Engineer: The target is a sensory transduction histidine kinase from Rhodopirellula maiorica, possibly just one domain of it.

Target sequence: MPLDDREFCEIIIDFVRRLDPQIAEMRRLVTASATNELIELAHWLKGAGGTVGYSEFTSPSSALVDAARSGSMTECEKCVDAIASIRQRLVVPVLE

Starting minibinder: NNPLSAVAAFAAGLLFRREAIDDFLNYSRSQLRKGTIADDDLLLAGKTFRAYARSQGLTVAELKEDPDFKEVLDAAEELEARIERENQ

This is the structural model for those sequences.
Amino acid sequence: MPLDDREFCEIIIDFVRRLDPQIAEMRRLVTASATNELIELAHWLKGAGGTVGYSEFTSPSSALVDAARSGSMTECEKCVDAIASIRQRLVVPVLE
Amino acid sequence: NNPLSAVAAFAAGLLFRREAIDDFLNYSRSQLRKGTIADDDLLLAGKTFRAYARSQGLTVAELKEDPDFKEVLDAAEELEARIERENQ
Repeated sequence: MPLDDREFCEIIIDFVRRLDPQIAEMRRLVTASATNELIELAHWLKGAGGTVGYSEFTSPSSALVDAARSGSMTECEKCVDAIASIRQRLVVPVLE
Repeated sequence: NNPLSAVAAFAAGLLFRREAIDDFLNYSRSQLRKGTIADDDLLLAGKTFRAYARSQGLTVAELKEDPDFKEVLDAAEELEARIERENQ
């Protein structure tokens, strides 16, 4: 069953509005070497982003989990940089 | 199919993939149980899972038959109700 276009657009827009502070938080967590909190945000991005159809986030989010588990903040930073690059290229729907 | 466009994903039928819904639900439950879920994340989860129920031809009550969805949806509803009271 198709869903209402406006409802989906609102969910996507809410996701993108949340994404910007979450990326900022990922950067702070890398600086703080906060491994568990980085893994939590990576899971949020994988789940929420994938749900609204932004599948480009899945690979760098999974890589961020792996990097954080290995303790490599250098690799975590690369993953966050990739996530930020995707954010800058997202196509975000516009409500009337 | 442009993975940078949610509208293109909608047109291609790529929204609400099972794996992503499960990931978001697991994240939301985990944060809720630890007391660390941000209000904006819980509100987004509530909107998302209600839309998911409709996409599956289910009422919210039917989706809540799954206790994992019920836990997150009940919490989102309580937060929404609190926000509504504060706006009065």

Analyst: All structures and binding outcomes here are computed, not measured.

Engineer: The first step makes L4M, L15M and A38E, all in binder loops. Is this a worse binder than the starting design?

Analyst: No, it is predicted to bind about the same. L4 packs against the target's E56, R89 and L90 and makes a backbone hydrogen bond with V91, whereas M4 has no lasting contact. M15 keeps leucine's target partners, F8 and V52, and E38, like alanine, only grazes the target's R18. The binder's V7 gains the target's P93, possibly offsetting the loss. The starting design remains the baseline.

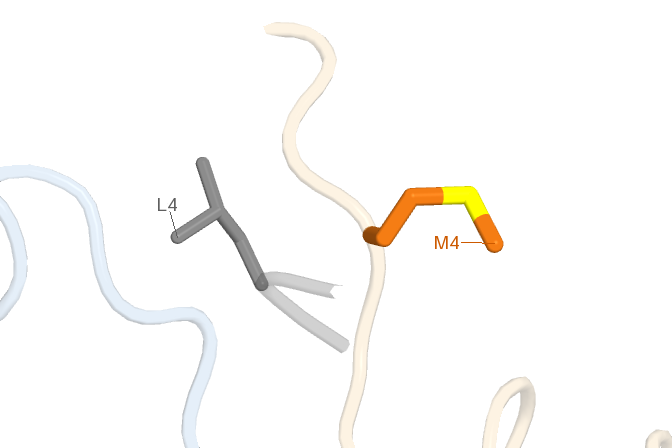
L4M, with the old binder laid onto the new pose and no target residue close enough to draw; close-ups show old side chains gray, new ones orange and target residues blue. Each close-up shows one of several predicted models, with close polar atoms joined by dashes; the description keeps to bonds found in a majority of the models.

Engineer: How do P3T, T48H and S55I affect affinity?

Analyst: Predicted affinity decreases. In helix 3, H48 adds the target's I11 and A48 to threonine's contact with T51, while binder position 55 stays out of contact. But T3 loses proline's packing on the target's E56, and neighbouring L4 loses its packing too. The N-terminal loop may need proline's rigidity, though no edit is isolated.

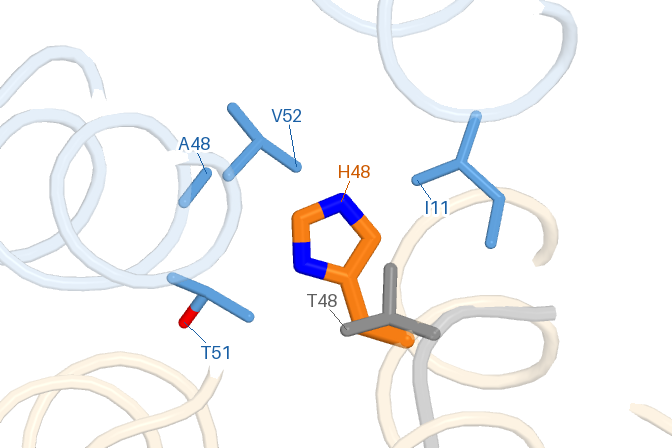
T48H with target residues I11, A48, T51 and V52.

Engineer: Would R17T tighten or loosen the grip on the target?

Analyst: Loosen it, the prediction says. R17, in the loop before helix 2, only brushes the target's G50, S55 and T58, and threonine makes no stable contact. Nearby, the binder's F16 loses its backbone hydrogen bond to the target's T51, and I21 its packing there. Position 17 probably helps shape the loop that presents them.

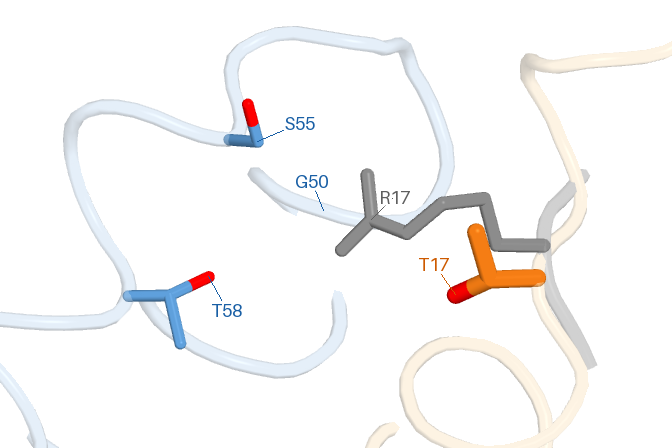
R17T with target residues G50, S55 and T58.

Engineer: Is the binder worse after L44F?

Analyst: Yes, it is predicted to bind worse. In helix 3, leucine rests on the target's F15, and phenylalanine also reaches I11 and D14. However, the binder's T48, a turn away, comes off the target's T51. The bulkier ring may prop the helix away.

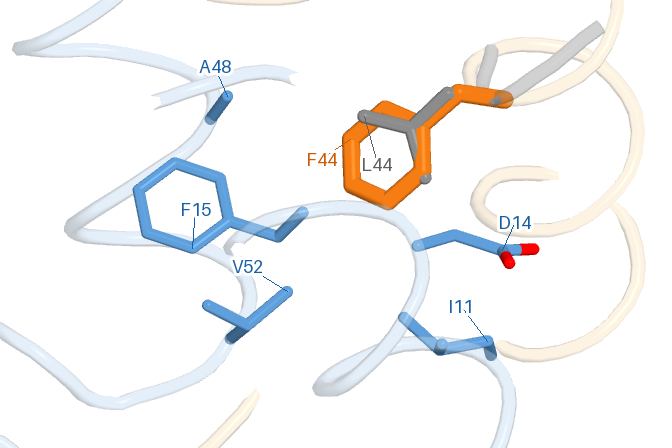
L44F with target residues I11, D14, F15, A48 and V52.

Engineer: Evaluate the effect of Q31N on affinity.

Analyst: None is discernible in the prediction. Glutamine in helix 2 skims the target's E40, and the shorter asparagine hydrogen-bonds to it. The binder's D40 and D41 also gain contacts, around the target's R18, Q22 and W44. Such polar contacts may do little more than replace water. The baseline stays.

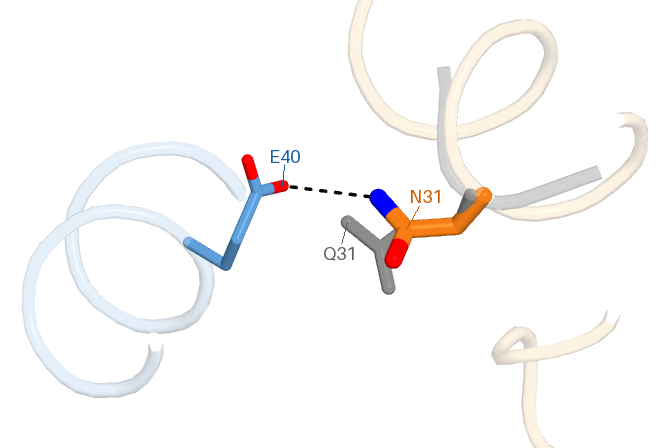
Q31N with target residue E40.

Engineer: Would Q31M, D41P and L44F together tighten the hold or loosen it?

Analyst: They are expected to loosen it. M31 packs on the target's E40, but proline in helix 3 gives up aspartate's salt bridge with the target's R18 and hydrogen bond to W44. F44 again spreads beyond the target's F15, and both I21 and T48 of the binder leave the target's T51. L44F was unfavorable alone, so proline's share is unclear.

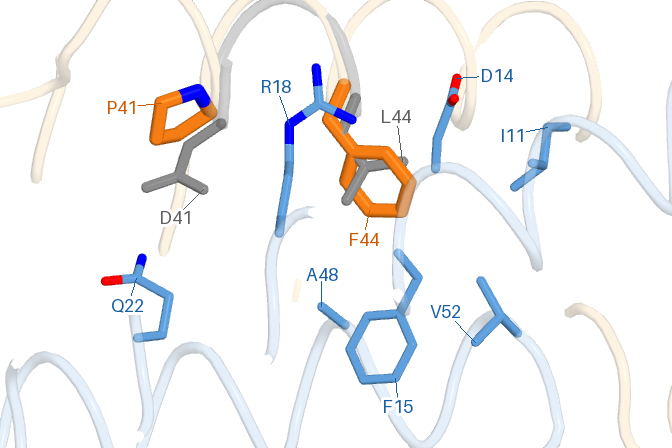
L44F and D41P with target residues including I11, D14, F15 and R18.

Engineer: Do N2D, L4M and K47R make a worse binder?

Analyst: Yes, in the prediction. D2 grazes the target's R89, where asparagine had no firm contact. M4 keeps the backbone bond to the target's V91 but trades E56, R89 and L90 for Y54. R47, in helix 3, retains lysine's contacts with the target's I11 and D14 and adds a salt bridge to E10. Lost packing at binder position 4 is a plausible cost, although an earlier combination tolerated L4M.

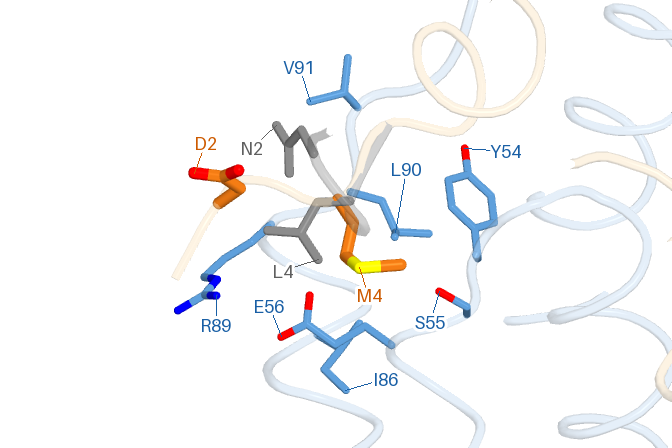
L4M and N2D with target residues including Y54, E56, R89, L90 and V91.

Engineer: What does K47L do to affinity?

Analyst: Predicted affinity falls sharply. Leucine still packs on the target's I11, as lysine does, but cannot form the salt bridge with D14. With no other contact changing, that charge pair looks important.

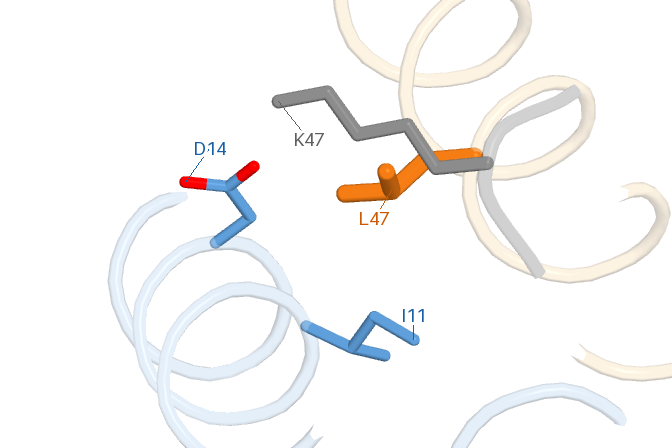
K47L with target residues I11 and D14.

Engineer: Would D23T, K34Q and L44D tighten or loosen the grip?

Analyst: Loosen it greatly, by prediction, and no reliable bound arrangement emerges. In the baseline, helix 2 sets D23 against the target's K46 and bridges K34 to E40, while L44 covers the target's F15. Removing two complementary charges and placing an acid by an aromatic ring could each hurt, but their shares can't be separated.

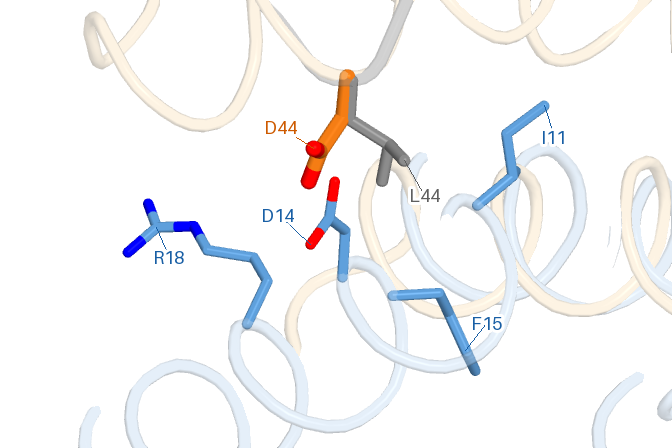
L44D, laid onto the earlier design's pose, with target residues I11, D14, F15 and R18.

Engineer: Is the binder worse with L15A than the baseline is?

Analyst: No, it is predicted to bind better. This loop residue keeps the target's F8 and gives up V52. The binder's V7 gains the target's P93, while D41 loses its packing on the target's R18. The V7 contact also appeared in the first step without benefit, so the contacts don't readily explain the gain. L15A joins the baseline.

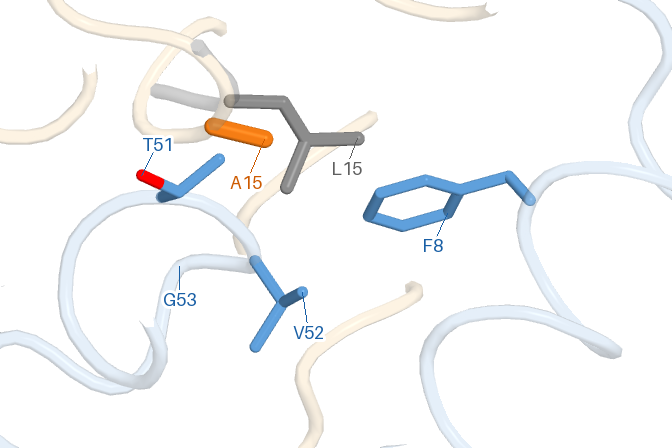
L15A with target residues F8, T51, V52 and G53.

Engineer: Evaluate F10I, A38L and D41N for their effect on affinity.

Analyst: Predicted affinity is essentially unchanged. In helix 1, I10 keeps the target's F8 but loses L3, and L38 merely skims the target's R18 and Q22. N41 keeps the hydrogen bond to the target's W44 but loses the salt bridge with R18. The binder's D40 takes over that bridge, which may compensate. None of these is carried forward.

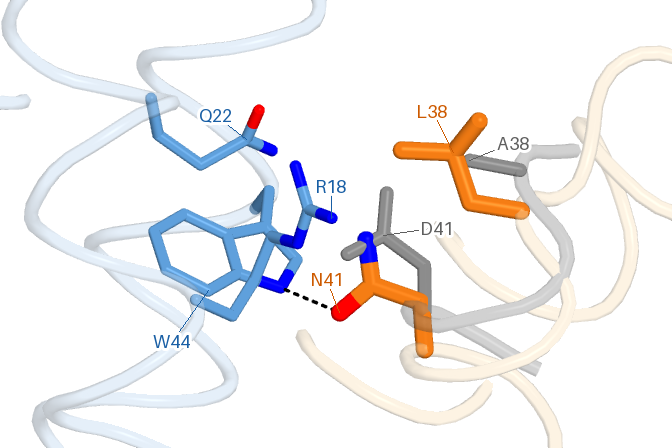
D41N and A38L with target residues R18, Q22 and W44.

Engineer: Would N2P tighten or loosen the grip?

Analyst: Likely neither, by prediction. In this baseline, binder position 2 hydrogen-bonds to the target's R89 through its backbone, and proline preserves that, so the side chain seems to matter little. The binder's N1 also gains packing there. The baseline stays.

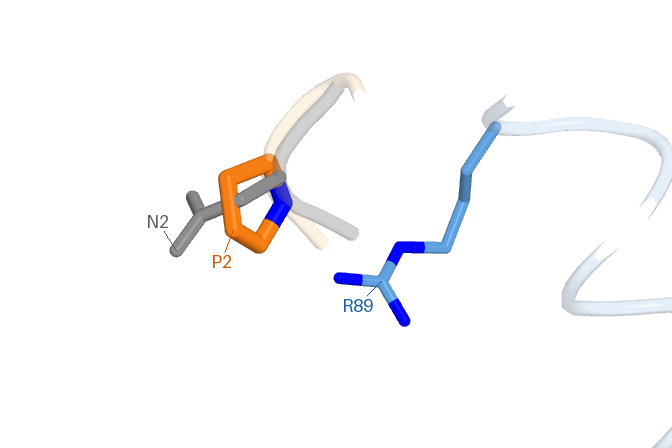
N2P with target residue R89.

Engineer: Is it a worse binder after L4E, D23N and R54M?

Analyst: Yes, far worse in the prediction. E4 keeps its backbone bond to the target's V91 but loses the one to R89, along with all of leucine's packing. N23 slips away from the target's K46. In helix 3, M54 exchanges a salt bridge with the target's E7 for packing on M1 and L3. Glutamate probably fits poorly by the target's L90 and acidic E56, but any of these edits could contribute.

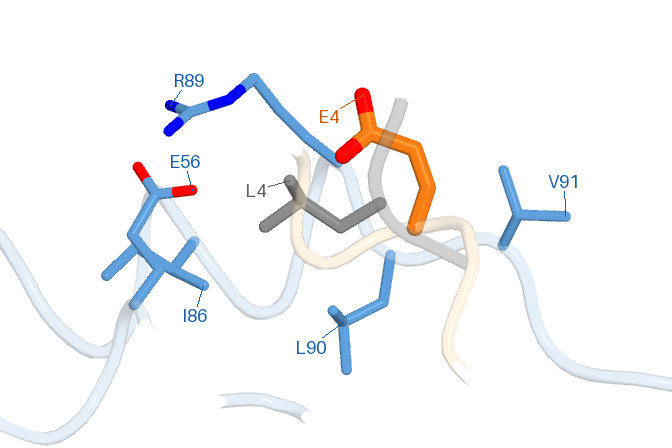
L4E with target residues E56, I86, R89, L90 and V91.

Engineer: How does affinity respond to A6T, F10Y and A15S?

Analyst: It is predicted to decrease, and the binder shifts on the target. A6 nestles against the target's I12 and Y54, whereas T6 only grazes Y54. Y10 loses the target's L3 and F8, and S15 swaps F8 for a backbone bond with T51. The binder's E19 and D23 gain salt bridges to the target's K46. Still, adding hydroxyls seems to suit this largely nonpolar patch poorly.

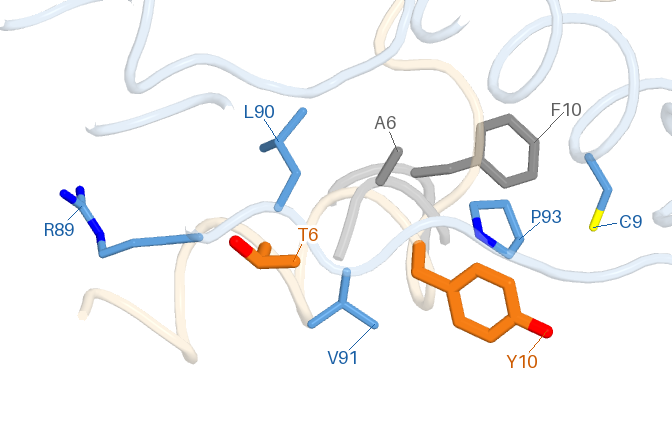
A6T and F10Y, with the old binder laid onto the new pose, and target residues C9, R89, L90, V91 and P93.

Engineer: Would Y27W, Q31M and R54K tighten or loosen the hold?

Analyst: Tighten it, according to the prediction. In helix 2, W27 keeps tyrosine's packing on the target's H43 and W44, and its ring NH can account for a new hydrogen bond to E40's backbone. M31 packs on the E40 that glutamine only skimmed. K54 retains the salt bridge to the target's E7 and adds packing on P2, L3 and E7. The binder's D41 regains packing on the target's R18 but loses its bond to W44. All three edits enter the baseline, sharing the credit.

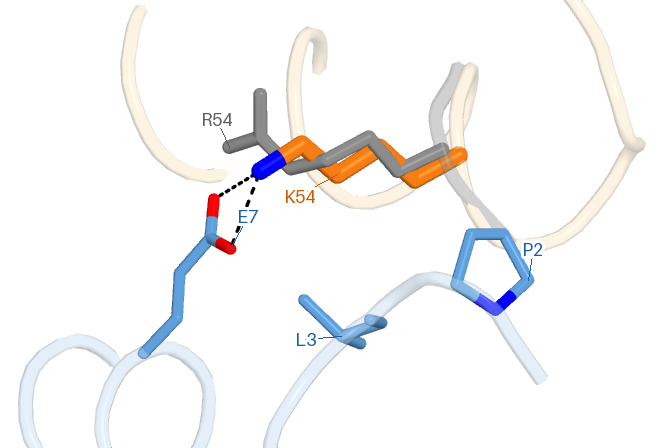
R54K with target residues P2, L3 and E7.

Engineer: Does K47Y leave a worse binder?

Analyst: Yes, it is modelled as binding worse. Tyrosine keeps the target's I11 and gains packing and a hydrogen bond with E10, but the salt bridge to D14 goes. The binder's F10 also loses the target's L3. A neutral hydrogen bond apparently cannot replace the positive charge.

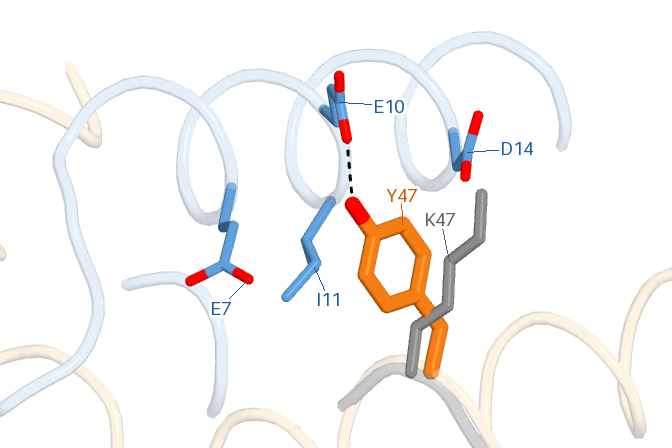
K47Y with target residues E7, E10, I11 and D14.

Engineer: Evaluate the effect of V7M, R17P and I21V on affinity.

Analyst: Predicted affinity increases. Where valine in helix 1 only skirts the surface, the longer M7 packs on the target's D5, F8, C9 and P93. P17 settles on the target's G50 and T51, perhaps stiffening the loop. V21 keeps isoleucine's packing on T51 and adds a backbone hydrogen bond. The binder's F10 also gains the target's D4 and D5. The trio joins the baseline, with no edit isolated.

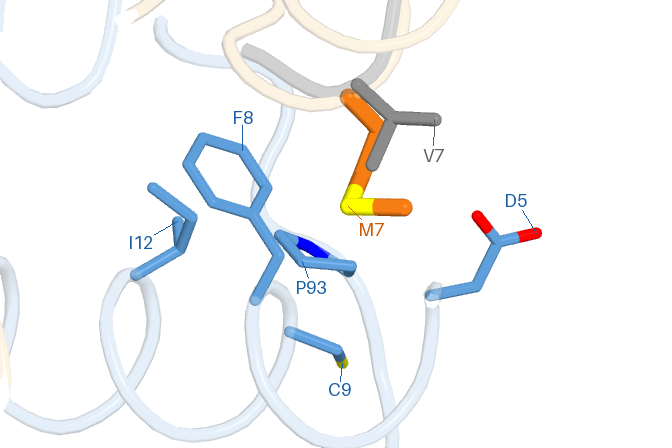
V7M with target residues D5, F8, C9, I12 and P93.

Engineer: Would F16I, K34R and K47F tighten or loosen the grip?

Analyst: The prediction has them loosening it greatly. I16 still packs on the target's T51 but loses phenylalanine's reach to L3 and F8, and the backbone bond to T51. R34 preserves the salt bridge with the target's E40. F47 packs on the target's E10 and I11 but abandons D14. That echoes the other uncharged replacements of K47, though F16I may add to the cost.

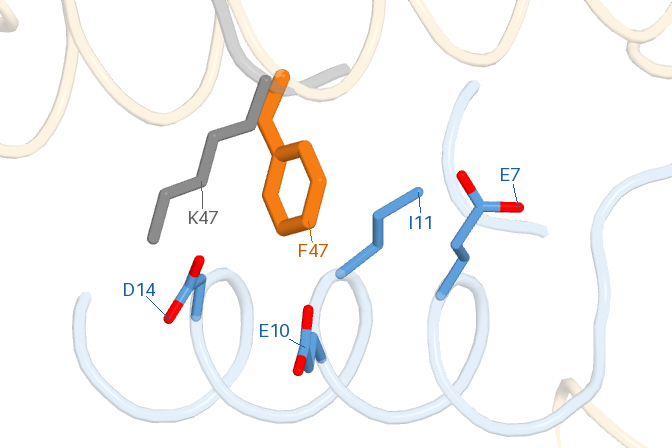
K47F with target residues E7, E10, I11 and D14.

Engineer: Is the binder worse after L4F, A15I and D23A?

Analyst: No, predicted binding is about the same. F4 keeps leucine's contacts and adds the target's I86. I15 touches the target's F8 as alanine does, and binder position 23 stays marginal. The binder's F16 loses the target's F8, and P17 and V21 lose packing on its T51, so gains and losses may cancel. The baseline stays.

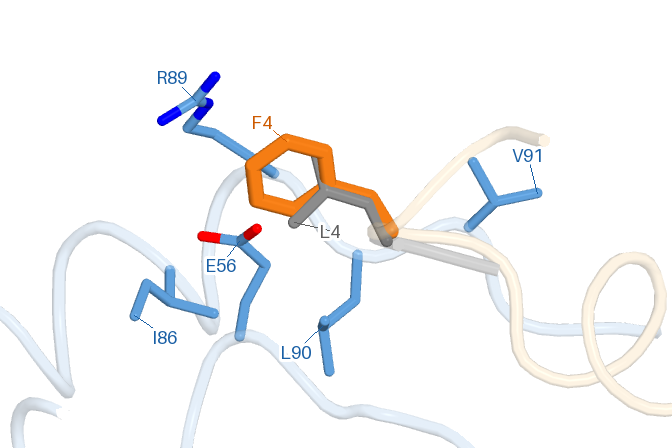
L4F with target residues E56, I86, R89, L90 and V91.

Engineer: Which design comes out best overall?

Analyst: The one carrying V7M, L15A, R17P, I21V, Y27W, Q31M and R54K. It is predicted to bind far better than the start, with a confidently modelled interface.

Final sequence: NNPLSAMAAFAAGLAFPREAVDDFLNWSRSMLRKGTIADDDLLLAGKTFRAYAKSQGLTVAELKEDPDFKEVLDAAEELEARIERENQ

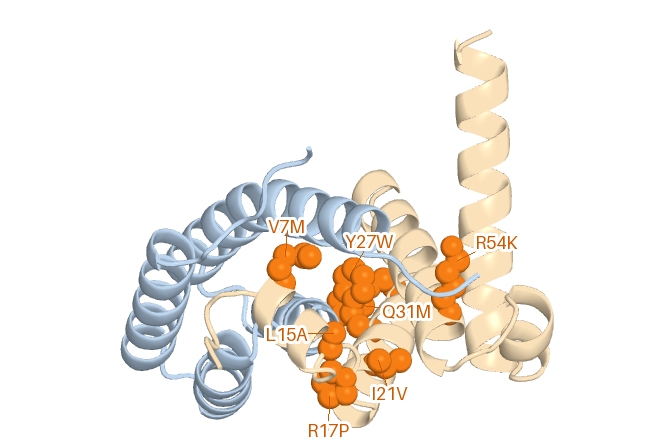
The whole final complex, target pale blue and binder pale orange, with side chains that differ from the start as orange spheres.

Engineer: What does this target want from a binder?

Analyst: The predictions favor nonpolar packing flanked by matching charges. Single edits give the clearest evidence: keep lysine at binder position 47 for the target's D14, prefer leucine to phenylalanine at 44 over its F15, and choose alanine over leucine at 15.

With less certainty, since edits came in groups, they favor the binder's P3 and a hydrophobic residue at 4 by the target's E56, R89 and L90, a small A6 against Y54, and M7, F10 and F16 around the target's F8. The binder's P17 and V21 sit well on the target's T51, and W27 on its H43 and W44, with M31 alongside. Positive charges at binder positions 34 and 54 meet the target's E40 and E7.

They disfavor an uncharged residue at binder position 47, threonine at 17 and, tentatively, acids at 4 or 44 and added hydroxyls in helix 1. Extra contacts alone are no sign of better predicted binding, especially when they displace a salt bridge or disturb the hold on the target's T51.